# Reshaping a nanobody against a bacterial ferredoxin

A phenylalanine presents its aromatic ring from a strand of the target, the ferredoxin subunit of a non-heme iron oxygenase from Acidobacteriota. Around it lie acidic side chains, a glutamine and a loop containing proline, tryptophan and histidine. All structures and binding effects described here are computed estimates, untested by experiment.

Target sequence: MGRLIKVANKSDLESGNGLCIEVDGRAIAVFNVNGEYFALDNTCIHRGGPLGEGFVDTVNCTVQCPWHGWIYSLQTGEATFNPGSKVEKFAVLVEGEDIKVEFD

Starting nanobody (VHH): QVQLQESGGGLVQAGGSLRLSCAASGSISTIDMMGWYRQAPGKQRELLASIFANGAIYYADSVKDRFTISRDNAKNTVYLQINSLKPEDTAVYYCNSFRRDRGGKTDGYWGQGTQVTVSS

Here is the predicted structure of the unmutated complex.
């Protein structure tokens, strides 16, 4: 039974961009790829770089960490270099203009 | 605005080498990362290497022992040295760049690509 937390309006998050939101001391990255929304733990597995500030590839639906370039699937949270390594993925719901993330 | 122009592609025999260049112009003082991708016919584009403003470098595992990315800041140019080329390296090679604006948004820019064809 998760909480739905509004993290942004749709107008605040354009396609090809991400943002970081803090919920209960935990950083969550949220992304828009061509009108689809994804949420991952913001913390890159490598050295903790902020995925919400990363470089989004809207064609491959990935984000590249801005510190050392580790690449994650936005659809699964898996690192493309090592699919056994992944960040947590969160469900995203869009209600009207509100982007909400399900967070425990 | 950032403009990117690739050069250095061409036809090369298997085992050969090429040096690709990507010259950046325009609002280049704000570039956070430059990288090289390739796309073979019928395949998704593939990131090969990135060089970050802080000096960090990323290589895809498939190429890290054969390809080298480097930067000449005086010329605003990033290079990709591609060695020990194989027919499967045949693709259009694209340079890209990203910059982060003040609001945390990123802008991506792409060159037109340069063809690399590796004959057996």
């Amino acid at each position: 039974m998760g909480r739905l937390i509004k993290v942004a309006n749709k107008s605040d998050l354009e396609s090809g961009n991400g943002l970081c939101i803090e919920v209960d001391g935990r950083a969550i990255a949220v992304f828009n790829v061509n009108g689809e929304y994804f949420a991952l733990d913001n913390t890159c597995i490598h050295r903790g770089g902020p995925l919400g500030e990363g470089f989004v590839d809207t064609v491959n639906c990935t984000v590249q960490c801005p510190w050392h370039g580790w690449i994650y699937s936005l659809q699964t949270g898996e690192a493309t270099f090592n699919p056994g390594s992944k960040v947590e993925k969160f469900a995203v719901l869009v209600e009207g203009e509100d982007i909400k993330v399900e967070f425990d | 605005q950032v403009q990117l122009q690739e050069s250095g592609g061409g036809l090369v025999q298997a085992g050969g080498s090429l040096r690709l260049s990507c010259a950046a112009s325009g609002s280049i003082s704000t570039i956070d990362m430059m990288g090289w991708y390739r796309q073979a016919p019928g395949k998704q584009r593939e990131l090969l290497a990135s060089i970050f403003a802080n000096g960090a470098i990323y290589y895809a595992d498939s190429v890290k022992d054969r390809f080298t990315i480097s930067r000449d800041n005086a010329k605003n140019t990033v290079y990709l040295q591609i060695n020990s080329l194989k027919p499967e390296d045949t693709a259009v090679y694209y340079c890209n760049s990203f910059r982060r604006d003040r609001g945390g948004k990123t802008d991506g820019y792409w060159g037109q690509g340069t063809q690399v064809t590796v004959s057996s």

Residues are numbered sequentially along each chain, without an antibody numbering scheme. That phenylalanine is the target's Phe55, initially touched by all three binder loops, CDR1, CDR2 and CDR3. Each round makes replacements in the current lead, the best design so far, and is compared with it.

## Round 1: D32G/S50G/R100T

Under D32G/S50G/R100T, the interface is predicted to weaken, so the starting design remains the lead. In that design, Asp32 in CDR1 touches the target's Phe55, Ser50 in CDR2 hydrogen-bonds to its Gln64, and Arg100 in CDR3 to its Glu53 backbone. The variant cannot be placed reliably, perhaps because the shortened side chains no longer reach their partners.

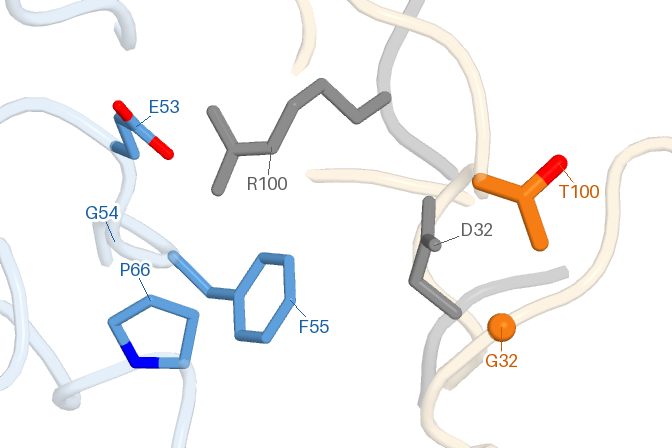
R100T and D32G overlaid on the earlier pose near target Glu53 and Phe55, with old side chains gray, new ones orange and target residues blue. Throughout, dashed lines are the polar contacts of just the one model drawn; some don't hold up in repeat predictions, and the text doesn't count them.

## Round 2: M33L/F98Y/T106I

For predicted binding, M33L/F98Y/T106I is beneficial and becomes the current lead. Leu33 in CDR1 and Tyr98 and Ile106 in CDR3 all rest against the target's Phe55, as their predecessors did. Tyrosine adds a hydrogen bond to the target's Val56 backbone, and position 106 keeps its backbone bond to target Asn17. The new bond and a more nonpolar setting for the ring may both help.

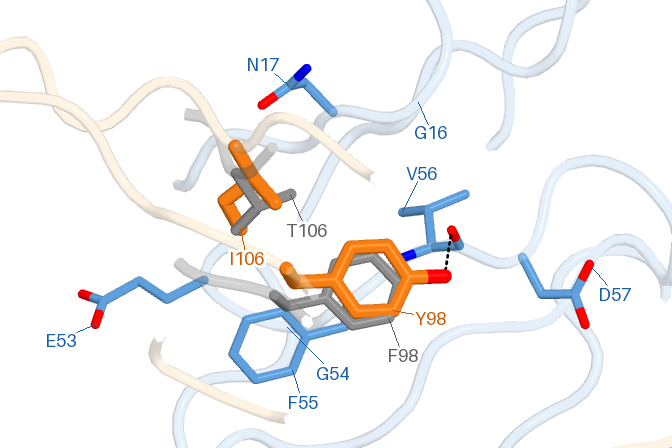
T106I and F98Y beside target Asn17, Phe55 and Val56.

## Round 3: S50P/Y98R

The modeled outlook for S50P/Y98R is strongly negative, and the lead stands. No dependable binding geometry emerges. Proline cannot reproduce Ser50's hydrogen bond to the target's Gln64, while arginine substitutes a flexible, charged chain for the ring lying against target Phe55. Either could be responsible.

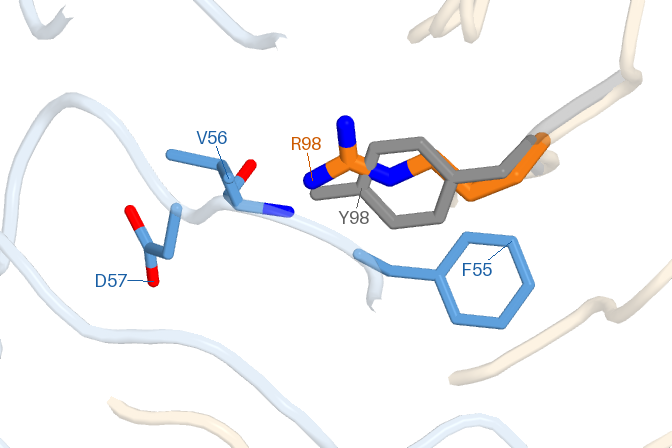
Y98R overlaid on the earlier pose near target Phe55, Val56 and Asp57.

## Round 4: S50N/R100L/G104H

With S50N/R100L/G104H, the computed interface becomes much weaker, leaving the lead unchanged and the variant's position uncertain. Asparagine is still polar, but leucine cannot supply Arg100's side-chain bond to the target's Glu53 backbone. Histidine adds bulk where CDR3's Gly104 only grazed target Asn17. The individual effects cannot be separated.

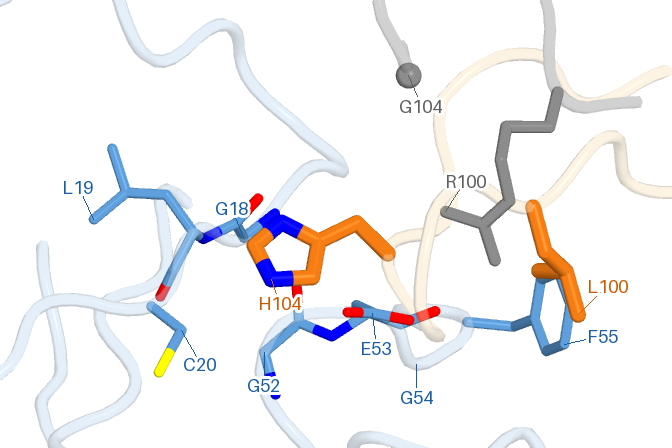
G104H and R100L overlaid on the earlier pose near target Leu19, Glu53 and Phe55.

## Round 5: S50L/Y58H/K105R

S50L/Y58H/K105R is predicted to be highly detrimental and is discarded. Its contacts cannot be read with confidence. Leucine removes the hydrogen-bonding group facing the target's Gln64, and histidine offers target Ile71 a smaller, more polar ring than CDR2's Tyr58. Arginine preserves the charge with which CDR3's Lys105 pairs with target Glu14.

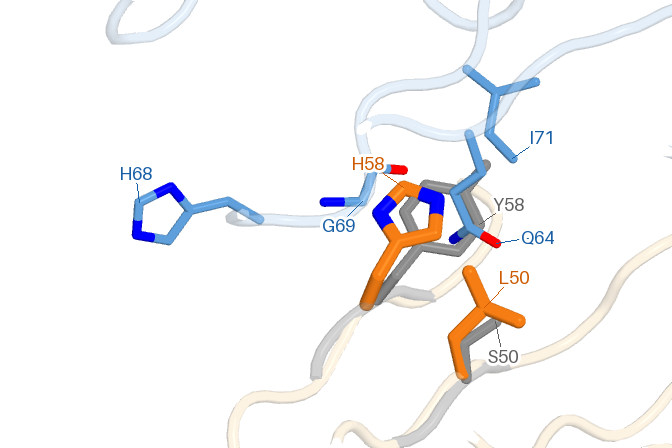
Y58H and S50L overlaid on the earlier pose near target Gln64 and Ile71.

## Round 6: L33F/Y58F

For L33F/Y58F, the predicted outlook is strongly negative, so the lead is retained. The model finds no trustworthy arrangement. A ring at binder position 33 may crowd the target's Phe55, where leucine fitted. Phe58 loses only a hydroxyl, and the earlier nonpolar contact with target Ile71 does not explain why that would matter.

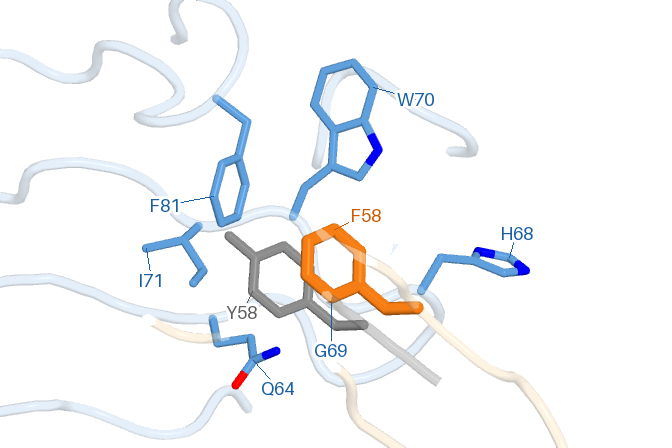
Y58F near target Gln64, Ile71 and Phe81.

## Round 7: Y58W/R100S

Under Y58W/R100S, binding is expected to be far weaker, and neither replacement is kept. The variant's placement is unresolved. Tryptophan may fit poorly where tyrosine met the target's Ile71, and serine is probably too short to replace Arg100's bond to the target's Glu53 backbone.

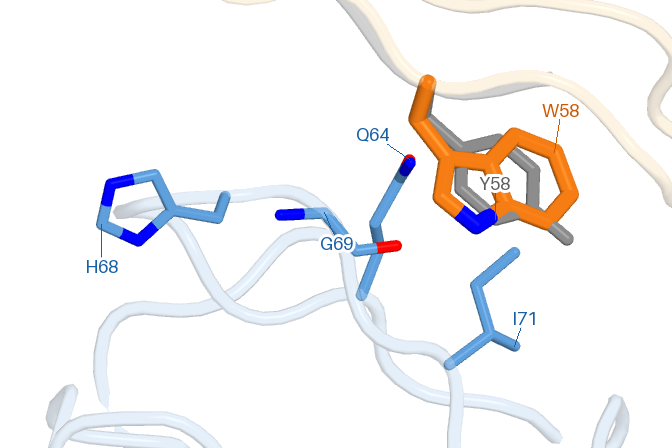
Y58W overlaid on the earlier pose near target Gln64, His68 and Ile71.

## Round 8: Y98L/K105H

For modeled binding, Y98L/K105H is severely detrimental, and the lead holds. No reliable complex is obtained. Leucine remains nonpolar but lacks both the ring that met the target's Phe55 and the hydroxyl suited to its Val56 backbone. Histidine, mostly uncharged at neutral pH, is an unlikely substitute in Lys105's salt bridge to target Glu14.

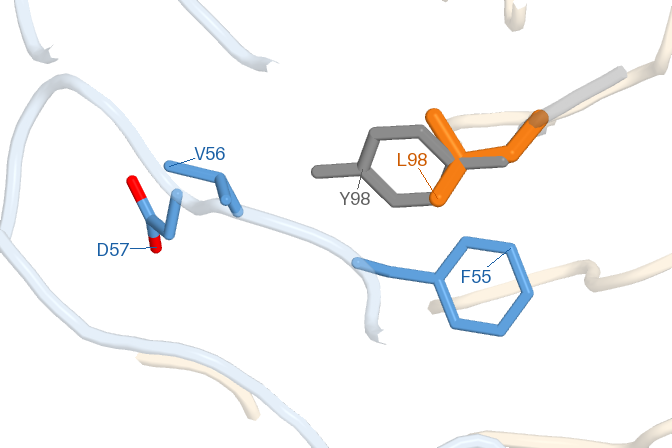
Y98L overlaid on the earlier pose near target Phe55 and Val56.

## Round 9: D32E/L33A/S50A

The computed outlook for D32E/L33A/S50A is very poor, and the variant, whose orientation is uncertain, is dropped. Glutamate lengthens an acidic side chain beside the target's Phe55, while Ala33 offers that ring less surface. Ala50 has no hydroxyl for target Gln64. Weakening two parts of the interface together may explain the result.

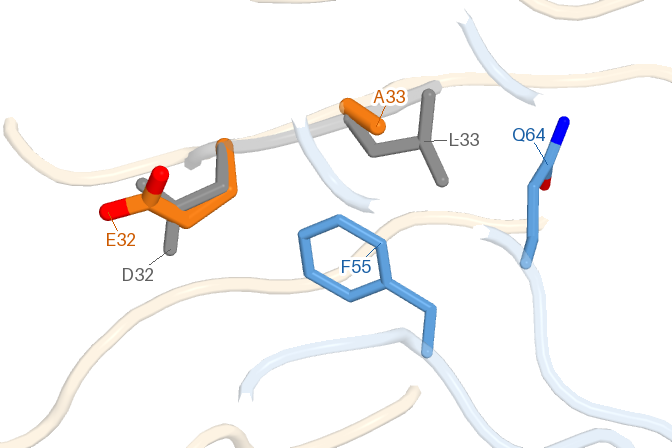
D32E and L33A overlaid on the earlier pose near target Phe55 and Gln64.

## Round 10: F52L/K105N/I106D

With F52L/K105N/I106D, the predicted interface weakens greatly, so the lead stays. The variant has no convincing placement. In the lead, CDR2's Phe52 spans the target's Phe55, Gln64, Pro66 and Gly69, a surface leucine may cover less well. Asn105 removes the charge facing target Glu14, and Asp106 puts a carboxylate where isoleucine met Phe55.

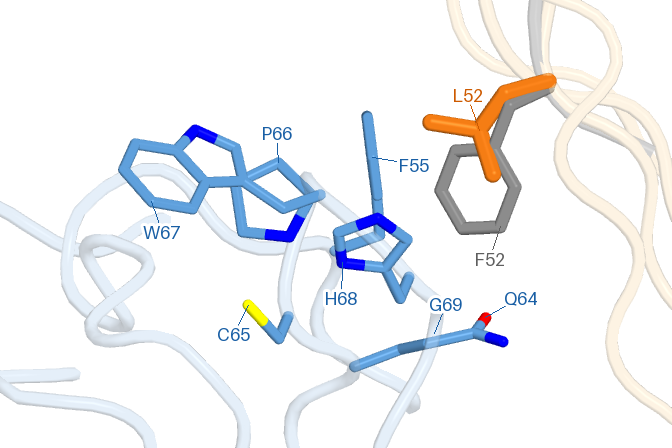
F52L overlaid on the earlier pose near target Phe55, Gln64, Pro66 and Gly69.

## Round 11: D32A/N54T

D32A/N54T is predicted to benefit binding and becomes the current lead. Ala32 keeps the contact with the target's Phe55 using a methyl group, plausibly a better neighbor for the ring than a carboxylate. In CDR2, Asn54 only brushed target Trp67, and Thr54 makes no consistent contact, although an indirect contribution remains possible.

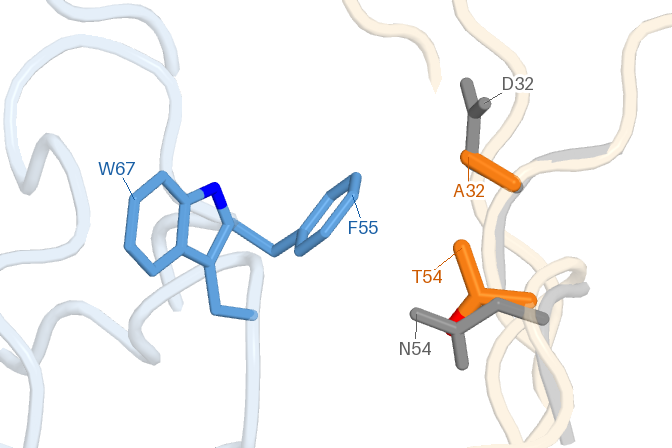
D32A and N54T near target Phe55 and Trp67.

## Round 12: T30G/A56V/G108Q

The modeled outlook for T30G/A56V/G108Q is positive, and all three are carried forward. Binder Ala56 in CDR2 skimmed the target's Trp67, whereas the larger valine lies against its His68. CDR3's Gln108 gains faint contact with target Val56 and Thr58, while CDR1's position 30 has no lasting contact before or after.

In the framework, Tyr37 gains a hydrogen bond to the target's Asp57, and Gln44 to its Val59 backbone. Binder Leu47, Phe52 and Tyr58 lose contact with target Ile71, His68 and Gly69, respectively. The gain may therefore reflect a resettling of the whole interface.

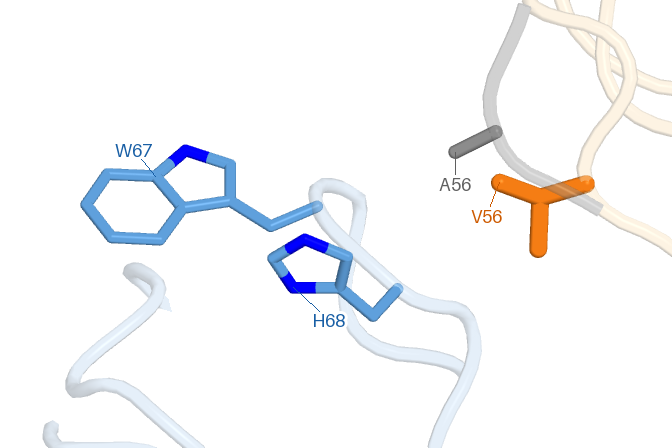
A56V near target Trp67 and His68.

## Round 13: Y58D/Y98N/R100S

Under Y58D/Y98N/R100S, the interface is expected to become much weaker, and the lead is unchanged. The variant cannot be positioned with confidence. Small polar residues replace Tyr58, now against the target's Ile71 and Phe81, and Tyr98, against its Phe55 and Val56. Lost aromatic surface is a likely cost, alongside removal of the arginine that reaches target Glu53.

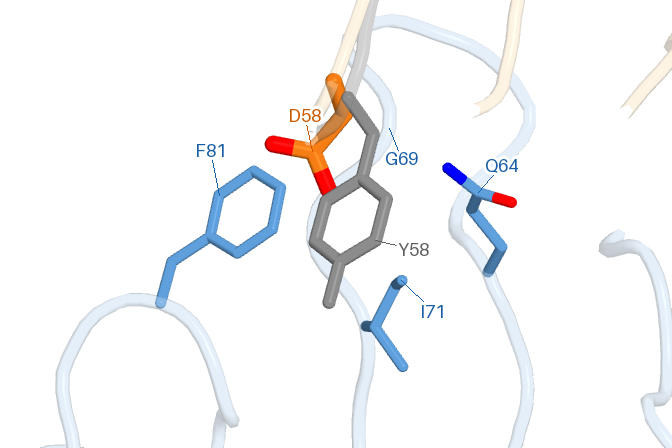
Y58D overlaid on the earlier pose near target Ile71 and Phe81.

## Round 14: F52P/Y58I/Y98R

For predicted binding, F52P/Y58I/Y98R is strongly detrimental and is set aside. Its binding geometry is unreliable. The replacements remove the binder's rings facing the target's Pro66, Ile71 and Phe55, and proline also constrains the CDR2 backbone. Although isoleucine is nonpolar, it may lack tyrosine's reach.

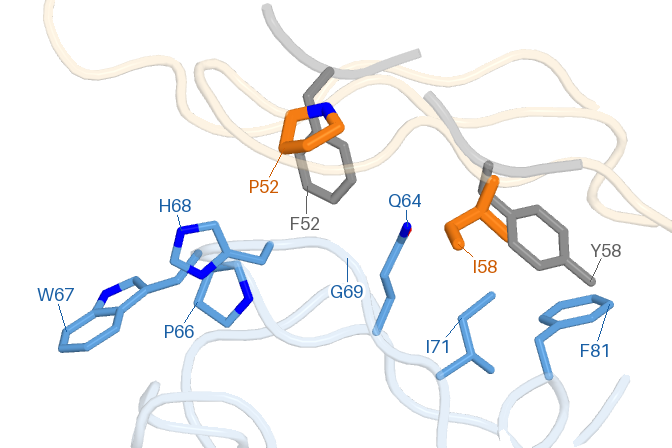
Y58I and F52P near target Pro66, Ile71 and Phe81.

## Round 15: S50N/K105R

The computed outlook for S50N/K105R is favorable, making this the current lead. Asn50 preserves the hydrogen bond to the target's Gln64, and Arg105 the salt bridge to its Glu14. Binder Gln44 gains side contact with target Val59, while Tyr58 loses target Phe81. These contacts do not clearly explain the improvement.

Both replacements appeared in unfavorable combinations, in rounds 4 and 5. Their companions there, or the earlier lead, probably account for the difference.

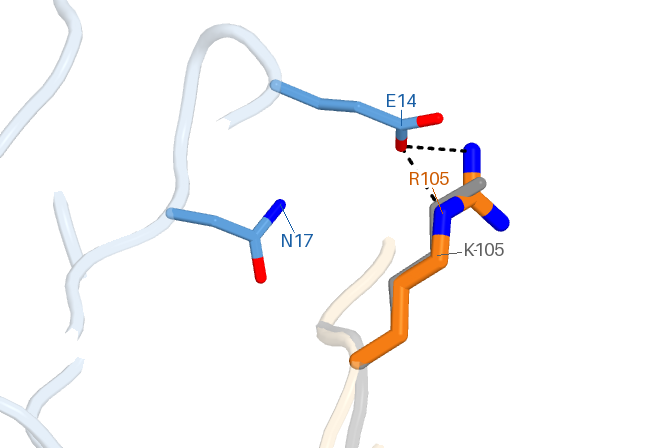
K105R near target Glu14 and Asn17.

## Round 16: N50R/Y58D

With N50R/Y58D, the predicted interface becomes far weaker, and the lead is kept. Arg50 still bonds to the target's Gln64 and adds a salt bridge to its Asp57. Asp58 also bonds to Gln64, but gives up tyrosine's contact with target Ile71. The added polar interactions may not repay that loss and the cost of shedding water from charged groups.

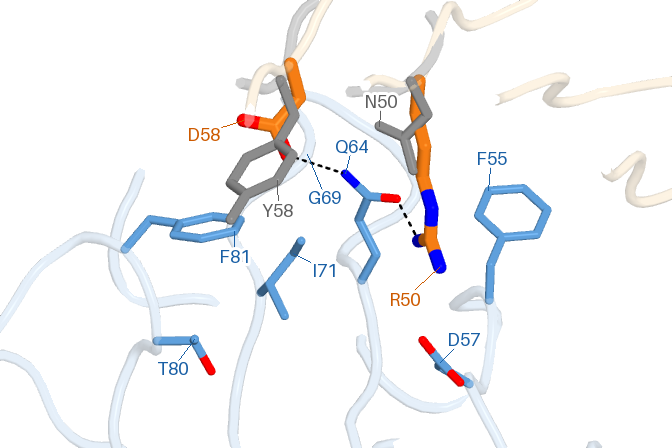
Y58D and N50R near target Asp57, Gln64 and Ile71.

## The resulting design

The best design is the round 15 lead, which also carries the replacements from rounds 2, 11 and 12. Its interface is modeled with confidence, and its predicted binding is far better than at the start.

Final sequence: QVQLQESGGGLVQAGGSLRLSCAASGSISGIALMGWYRQAPGKQRELLANIFATGVIYYADSVKDRFTISRDNAKNTVYLQINSLKPEDTAVYYCNSYRRDRGGRIDQYWGQGTQVTVSS

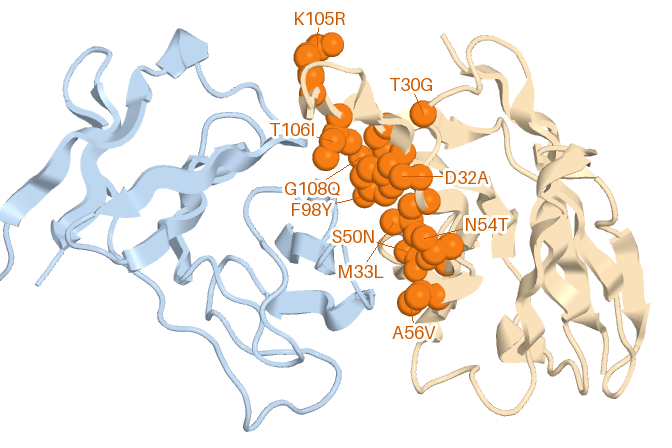
The final complex, with the target pale blue, the binder pale orange and side chains that differ from the start as orange spheres.

## What this target wants from a binder

The predictions favor a largely nonpolar enclosure for the target's Phe55, formed by binder Ala32, Leu33, Phe52, Tyr98 and Ile106. Tyr98 is well suited because it also bonds to the target's Val56 backbone. In CDR2, they favor valine at 56 against target His68 and tyrosine at 58 against target Ile71.

Around this core, the models prefer a compact hydrogen-bonding residue at binder position 50 for target Gln64, arginine at 100 for the target's Glu53 backbone, and a long positive side chain at 105 for target Glu14. Framework Tyr37 and Gln44 supply bonds to the target's Asp57, Val59 and Asn60.

The predictions discourage replacing Phe52, Tyr58, Tyr98 or Arg100, putting a nonpolar or very large residue at 50, or removing the charge at 105. Because every round combines replacements, these preferences are inferences from groups of changes.